The target is a bacterial carrier domain-containing protein.

Target sequence: MRILEELEKVLLAEIAVGLGKTSLEPDEDLLEQGIIDSLGLMKLIAFMEKTFDIKIIDEEIIPENFQCLNSMVKLVEQQMQNQAV

Starting antibody Fv, numbered sequentially along each chain: VH: EVQLQESGPSLVKPSQTLSLTCSVTGDSITSGIWSWIRKFPGNKLEYMGYIFLGEIARYHPSLKSRISITRDTSKNQYYLQLNSVTTEDTATYYCARGRGRYWGQGTSVTVSS VL: DIVLTQSPATLSVTPGDSVSLSCRASQSIDRRLHWYQQKSHESPRLLIKYASTLESGIPSRFSGSGSGTDFTLSINSVETEDFGMYFCQQSKRFPYTFGGGTKLEIK

Predicted structure:
Amino acid sequence: MRILEELEKVLLAEIAVGLGKTSLEPDEDLLEQGIIDSLGLMKLIAFMEKTFDIKIIDEEIIPENFQCLNSMVKLVEQQMQNQAV
Amino acid sequence: EVQLQESGPSLVKPSQTLSLTCSVTGDSITSGIWSWIRKFPGNKLEYMGYIFLGEIARYHPSLKSRISITRDTSKNQYYLQLNSVTTEDTATYYCARGRGRYWGQGTSVTVSS
Amino acid sequence: DIVLTQSPATLSVTPGDSVSLSCRASQSIDRRLHWYQQKSHESPRLLIKYASTLESGIPSRFSGSGSGTDFTLSINSVETEDFGMYFCQQSKRFPYTFGGGTKLEIK
């Protein structure tokens, strides 16, 4: 399972509807563009938790973790690693 | 086009509460990061805090005991409240989108007897 | 807190000169360093984001470089409209912090 590809798909299909893009640059700042609102973040977290079998706690809901695709990938990887043992 | 405008008093007495409003047009405050930043005499900038996605506020540790950032989504406004001010809080206060991508015009606040 | 140290504090130049402004971070901030210009009686304006990416609408005579702890803003052939204050800001770790500024002034 490629984390980056799964996150890009959900962002383009369900959260950033109407952007007219078929891909996102991994370091592109999604928060400065205003792409993610509170509803979009809730959808994204639910997708992450279900798809990768992880839990995202409130302390992890900070801008640094959702800035771009790469930041989200790191968050998912860290939670998968921390919760696998 | 995103526009931000600060409003509030220009003079506040020591020990009182400073209350400022940021009025936003061209974007929803429920998306992204919305900041309060101040510039002291002598050109020192301080990032005071933010509200993230219109829900989650975070504050500079030095201000945490006396700062509050809130919002009213129906007015597309967010607010700064700074309690127990001293003359050290004299500054120009800016609201900003993101961590400083777009800035309001700034409002000069003097704390004096 | 991550401290950003800007140097020099003041840089006096003649229009047409090329200049470099320095910002040094107390610990690595990767490329999460942004440059702002503030002219007298104006709000700050974003020039460079993420160390080297030019903000839309900013003249190409501005450029940024660096990563980790050492960063440079370069202005190729300074114009009269470029005089004012320049600040760097880091966005790697909250609280986000600014440098002390460099004043670019006419010689």

All structures and binding effects here are computational predictions, and none has been measured.

## Trial 1: Arg99 and Asp30

Heavy-chain Arg99 to Gln with light-chain Asp30 to Glu is predicted to improve binding. Gln99 keeps the hydrogen bond to target Gln67, so that bond needs no positive charge. Glu30, one carbon longer than Asp, reaches target Lys74 for a new salt bridge. Either mutation could be responsible, and both enter the template, the best design so far.

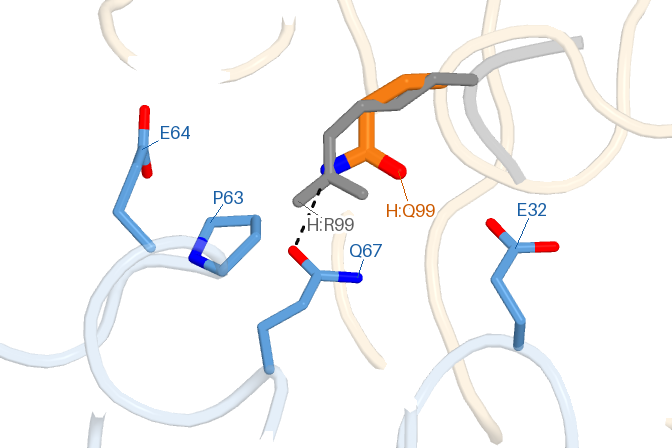
Heavy-chain Arg99 to Gln (old side chain gray, new orange), with target Glu32, Pro63, Glu64 and Gln67 in blue. Each close-up shows one of several predicted models, with close polar atoms joined by dashes; the discussion ignores those that don't recur across predictions.

## Trial 2: Ile33 and Ser91

Heavy-chain Ile33 to Val plus light-chain Ser91 to Asp comes out ahead in the prediction and becomes the template. The smaller Val33 stays against target Pro63 but leaves Leu31, while position 91 only grazes target Glu64 either way. Light-chain Arg32 moves its hydrogen bond from target Ser71 to Gln67, so the benefit may be indirect.

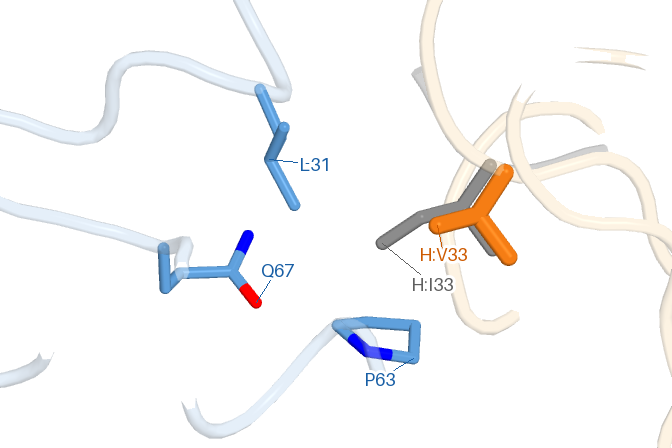
Heavy-chain Ile33 to Val, with target Leu31, Pro63 and Gln67.

## Trial 3: Arg101 and Tyr102

Changing heavy-chain Arg101 to Asn and Tyr102 to Lys is predicted to impair binding. Arg101 forms salt bridges with target Asp29 and Glu32, whereas the short, neutral Asn only hydrogen-bonds to Glu32. Lys102, despite its charge, fails to replace the tyrosine's hydrogen bond to Glu32. This acidic patch probably needs well-placed partners, and the template keeps its own.

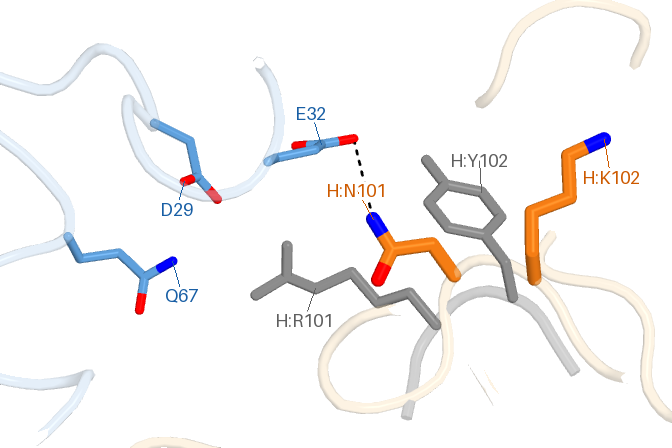
Heavy-chain Arg101 to Asn and Tyr102 to Lys, with target Asp29, Glu32 and Gln67.

## Trial 4: Arg32 and Asp91

Light-chain Arg32 to Ile and Asp91 to Arg give a poorer predicted binder, so neither is kept. Isoleucine's side chain cannot supply Arg32's hydrogen bond to target Gln67, and Arg91 gains no salt bridge with target Glu64. Heavy-chain Gln99 also leaves Gln67 for the backbone of target Glu32, and heavy-chain Arg101 loses its salt bridges, suggesting a wider disturbance.

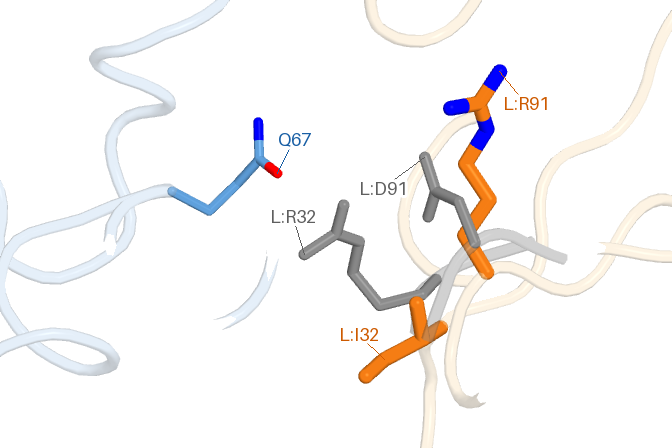
Light-chain Arg32 to Ile and Asp91 to Arg, with target Gln67.

## Trial 5: Ser31 and Tyr50

Heavy-chain Ser31 to Asn with Tyr50 to Phe is predicted to be harmful. Asn31 gives up serine's contact with target Gly34 and only brushes Asp37, while Phe50 still rests on target Pro63. Salt bridges disappear between heavy-chain Arg58 and target Glu64, and between light-chain Lys49 and target Glu32. These losses may outweigh gains such as heavy-chain Phe52 reaching target Leu41. The template stands.

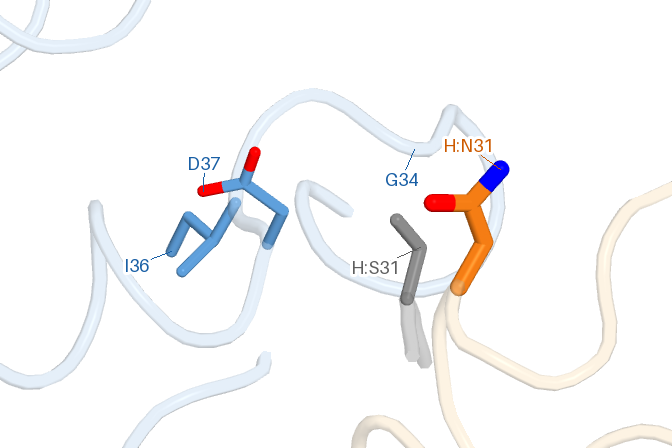
Heavy-chain Ser31 to Asn, with target Gly34, Ile36 and Asp37.

## Trial 6: Glu55 and Gln99

With heavy-chain Glu55 to Ile and Gln99 to Glu, the design comes out behind in the prediction and is dropped. Ile55 settles against target Ser38, but Glu99 loses the hydrogen bond to target Gln67 and lies against Glu32. Placing one acid beside another is a plausible cost, and heavy-chain Tyr102 also loses its bond to that target glutamate.

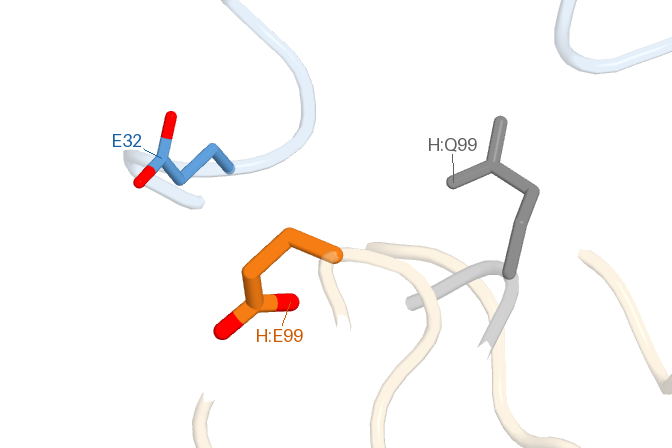
Heavy-chain Gln99 to Glu near target Glu32, with the old binder overlaid on the new pose.

## Trial 7: Tyr50 and Phe52

Heavy-chain Tyr50 to Leu and Phe52 to Met are together predicted to diminish binding. Leu50 still meets target Pro63, and Met52 stays on the hydrophobic patch of target Leu31, Ile62 and Pro63, exchanging Ile61 for Phe66. However, heavy-chain Arg58 and Arg97 lose their respective bonds to target Glu64 and Glu32. The rigid rings, which stay in the template, may hold their surroundings in place better.

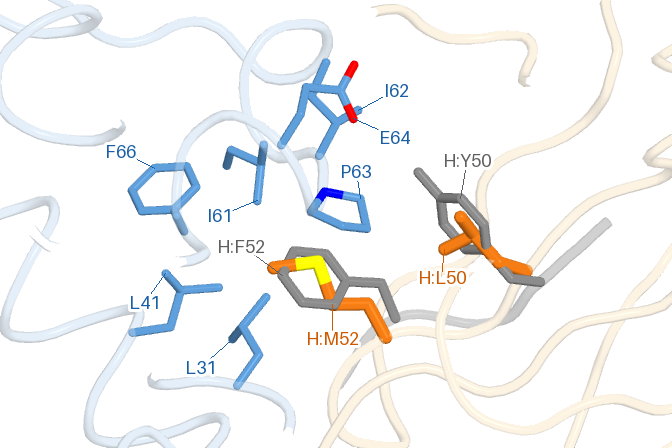
Heavy-chain Tyr50 to Leu and Phe52 to Met, with target residues including Leu31, Ile61, Ile62, Pro63 and Phe66.

## Trial 8: Arg58, Arg97 and Tyr50

Heavy-chain Arg58 to Lys and Arg97 to Ser, with light-chain Tyr50 to Phe, make a far poorer predicted binder. Lys58 keeps the charge but loses the salt bridge to target Glu64. Ser97 no longer reaches the backbone of target Glu32, and Phe50 lacks the hydroxyl for bonding to target Asp29. Neighbouring polar contacts also break, so the damage is probably cumulative. All three mutations are discarded.

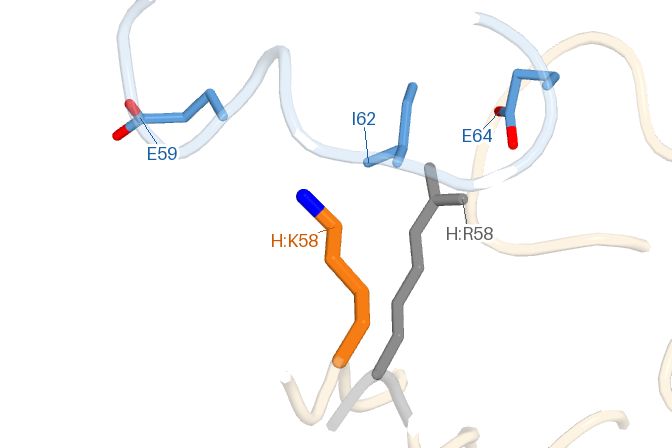
Heavy-chain Arg58 to Lys, with target Glu59, Ile62 and Glu64.

## Trial 9: Ser31, Phe52 and Gln99

Combining heavy-chain Ser31 to Asn, Phe52 to Leu and Gln99 to Tyr is predicted to impair binding severely. Leu52 retains target Leu31 and Pro63 but leaves Ile61 and Ile62. Tyr99 abandons target Gln67 for Glu32, and Asn31 only skims target Gly34 and Asp37. Reduced coverage of the hydrophobic patch likely contributes, though its share cannot be separated. The template is unchanged.

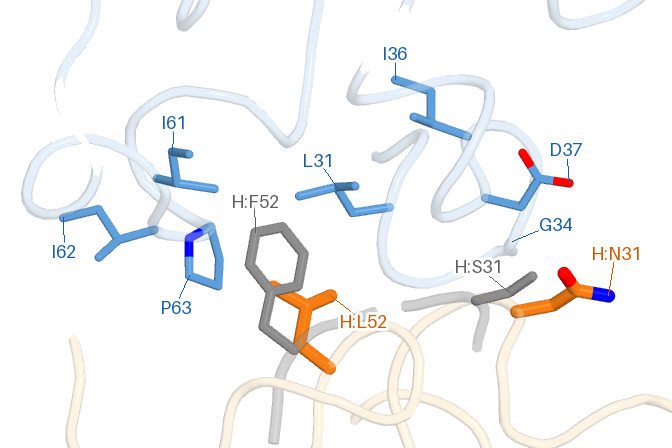
Heavy-chain Phe52 to Leu and Ser31 to Asn, with target residues including Leu31, Gly34, Asp37, Ile61, Ile62 and Pro63.

## Trial 10: Glu55, Gln99 and Glu30

Heavy-chain Glu55 to Arg and Gln99 to Lys, plus light-chain Glu30 to Asp, come out far behind in the prediction and are set aside. Lys99 still hydrogen-bonds to target Gln67, and position 55 remains marginal to target Ser38. Neither Glu30 nor Asp30 holds a lasting contact in this comparison. The contacts do not explain so large a drop.

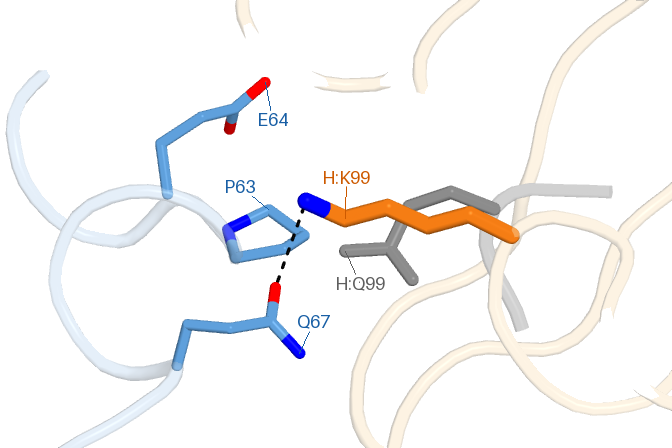
Heavy-chain Gln99 to Lys, with target Pro63, Glu64 and Gln67.

## Trial 11: Ser31, Ile56 and Phe94

Heavy-chain Ser31 to Arg and Ile56 to Pro, with light-chain Phe94 to Leu, are predicted to boost binding, and all join the template. The long Arg31 spans target Gly34 and Asp37, while Leu94 remains peripheral. Pro56 gives up target Ile61, but heavy-chain Glu55 takes over that contact, and the backbone of heavy-chain Gly54 bonds to target Ser38. Proline restricts the backbone and may reshape this loop, perhaps helping offset the lost salt bridge from heavy-chain Arg58 to target Glu64.

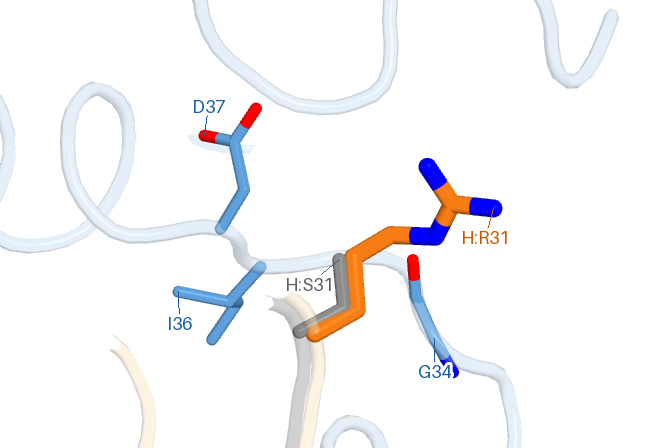
Heavy-chain Ser31 to Arg, with target Gly34, Ile36 and Asp37.

## Trial 12: Glu55 and Arg31

Heavy-chain Glu55 to Arg with light-chain Arg31 to Asn is predicted to be harmless but no advance, so the template stays. Arg55 gains a salt bridge to target Asp58 and keeps Ile61 but loses Leu41, possibly an even trade. Light-chain position 31 makes no lasting contact either way. Arg55 thus appears tolerable here, although it was part of the large drop in trial 10.

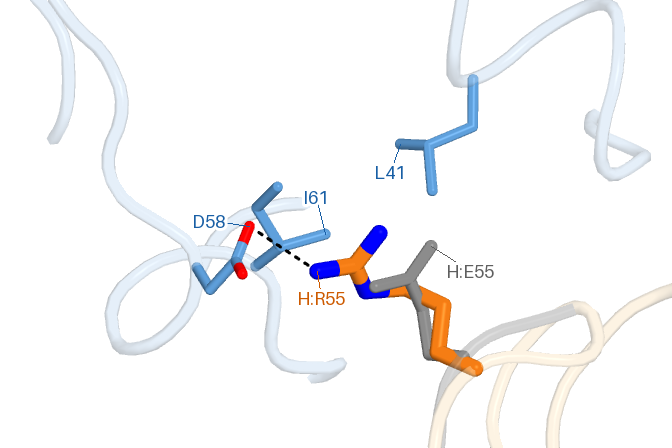
Heavy-chain Glu55 to Arg, with target Leu41, Asp58 and Ile61.

## Trial 13: Pro56 and Gly98

Mutating heavy-chain Pro56 to Ile and Gly98 to Ser is predicted to diminish binding, and the pair is not kept. Ile56 regains target Ile61, but heavy-chain Glu55 loses it, and heavy-chain Gly54 loses its bond to target Ser38. Ser98 hardly reaches target Glu32. This reversal fits the idea that proline contributes through loop shape.

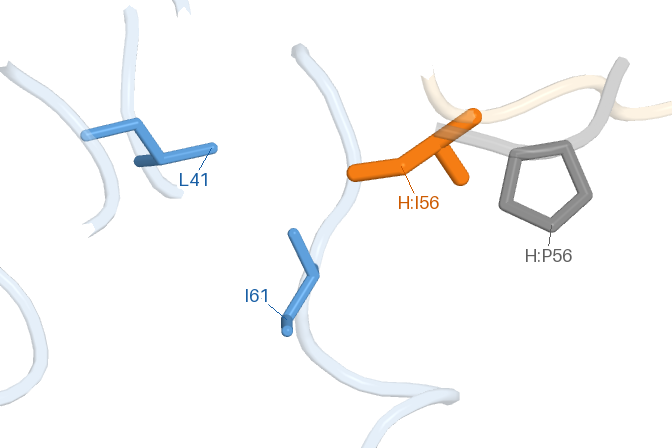
Heavy-chain Pro56 to Ile, with target Leu41 and Ile61.

## Trial 14: Thr30 and Gly98

Heavy-chain Thr30 to Asp with Gly98 to Ser is predicted to be helpful, and both enter the template. Where Thr30 only grazes the target, Asp30 hydrogen-bonds to both the backbone and side chain of target Ser38. These bonds plausibly outweigh the like charge of nearby target Asp37 and the loss of light-chain Glu30's intermittent salt bridge to target Lys74. Ser98 again makes little contact, though an indirect contribution remains possible.

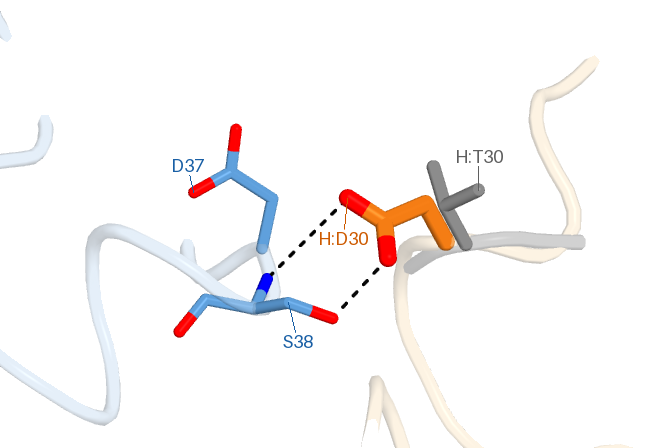
Heavy-chain Thr30 to Asp, with target Asp37 and Ser38.

## Trial 15: Arg31, Leu53 and Arg97

Heavy-chain Arg31 to Lys, Leu53 to Val and Arg97 to Tyr leave predicted binding about the same, and the template is retained. Lys31 loses a hydrogen bond to the backbone of target Gly34 but picks up Ile36, which Val53 exchanges for target Ser38. Tyr97 preserves the bond to target Glu32's backbone and adds one to Leu31's. Gains and losses appear to balance.

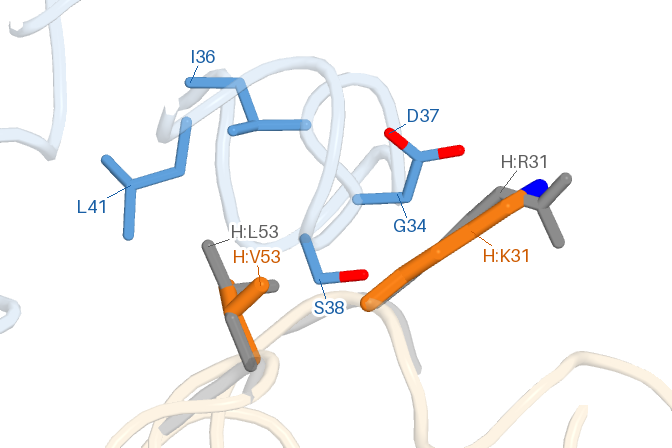
Heavy-chain Leu53 to Val and Arg31 to Lys, with target Gly34, Ile36, Asp37, Ser38 and Leu41.

## Trial 16: Tyr102 and Leu94

Heavy-chain Tyr102 to Leu plus light-chain Leu94 to Val is predicted to be very harmful and is rejected. Leu102 loses both the hydrogen bond and the packing against target Glu32, while Val94 gives up only a faint contact with target Glu64. Heavy-chain Asp30 also loses its backbone-to-backbone bond with target Ser38. Together with trial 3, this suggests Tyr102 matters, although neither trial isolates it.

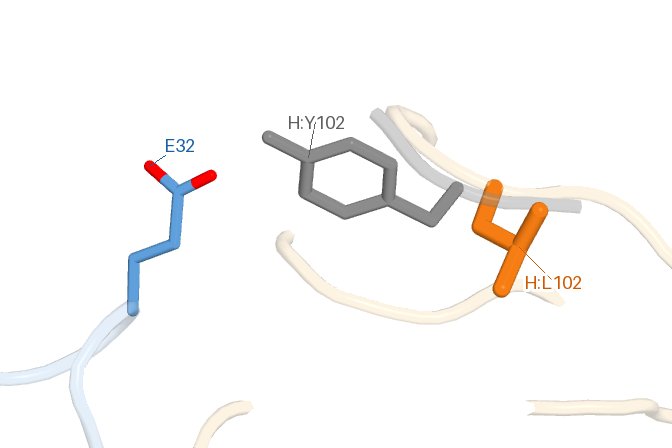
Heavy-chain Tyr102 to Leu, with target Glu32.

## What the predictions favor

The best design is the template from trial 14, a far better predicted binder than the starting antibody, with a confidently modelled interface.

Final sequence: VH: EVQLQESGPSLVKPSQTLSLTCSVTGDSIDRGVWSWIRKFPGNKLEYMGYIFLGEPARYHPSLKSRISITRDTSKNQYYLQLNSVTTEDTATYYCARSQGRYWGQGTSVTVSS VL: DIVLTQSPATLSVTPGDSVSLSCRASQSIERRLHWYQQKSHESPRLLIKYASTLESGIPSRFSGSGSGTDFTLSINSVETEDFGMYFCQQDKRLPYTFGGGTKLEIK

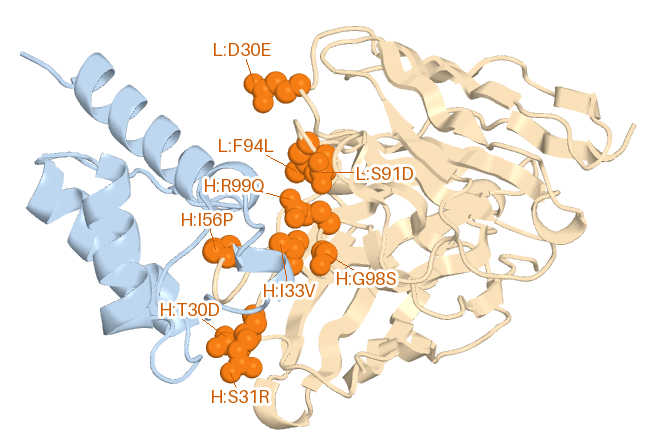
The final complex, with the target pale blue, the binder pale orange and side chains that differ from the start as orange spheres.

Since every trial combines mutations, preferences at single positions are inferences. Against the target's hydrophobic patch around Leu31, Leu41 and Ile61 through Pro63, the predictions favor heavy-chain aromatics Phe52 and Tyr50, flanked by aliphatic residues at 33 and 53. Along target Gly34 through Ser38, they favor heavy-chain Asp30 for hydrogen bonding, a long basic side chain at 31, and Pro56 to shape the adjoining loop.

The target's acidic Asp29 and Glu32 suit positive charges and hydrogen-bond donors: heavy-chain Arg101, Tyr102 and Arg or Tyr at 97, with light-chain Lys49 and Tyr50. Target Gln67 and Glu64 suit the polar groups of heavy-chain Gln99 and light-chain Arg32 and Tyr96.

The predictions disfavor replacing the central rings with flexible side chains, placing an acid at heavy-chain 99 beside target Glu32, and removing the polar groups that reach target Asp29, Glu32 and Gln67.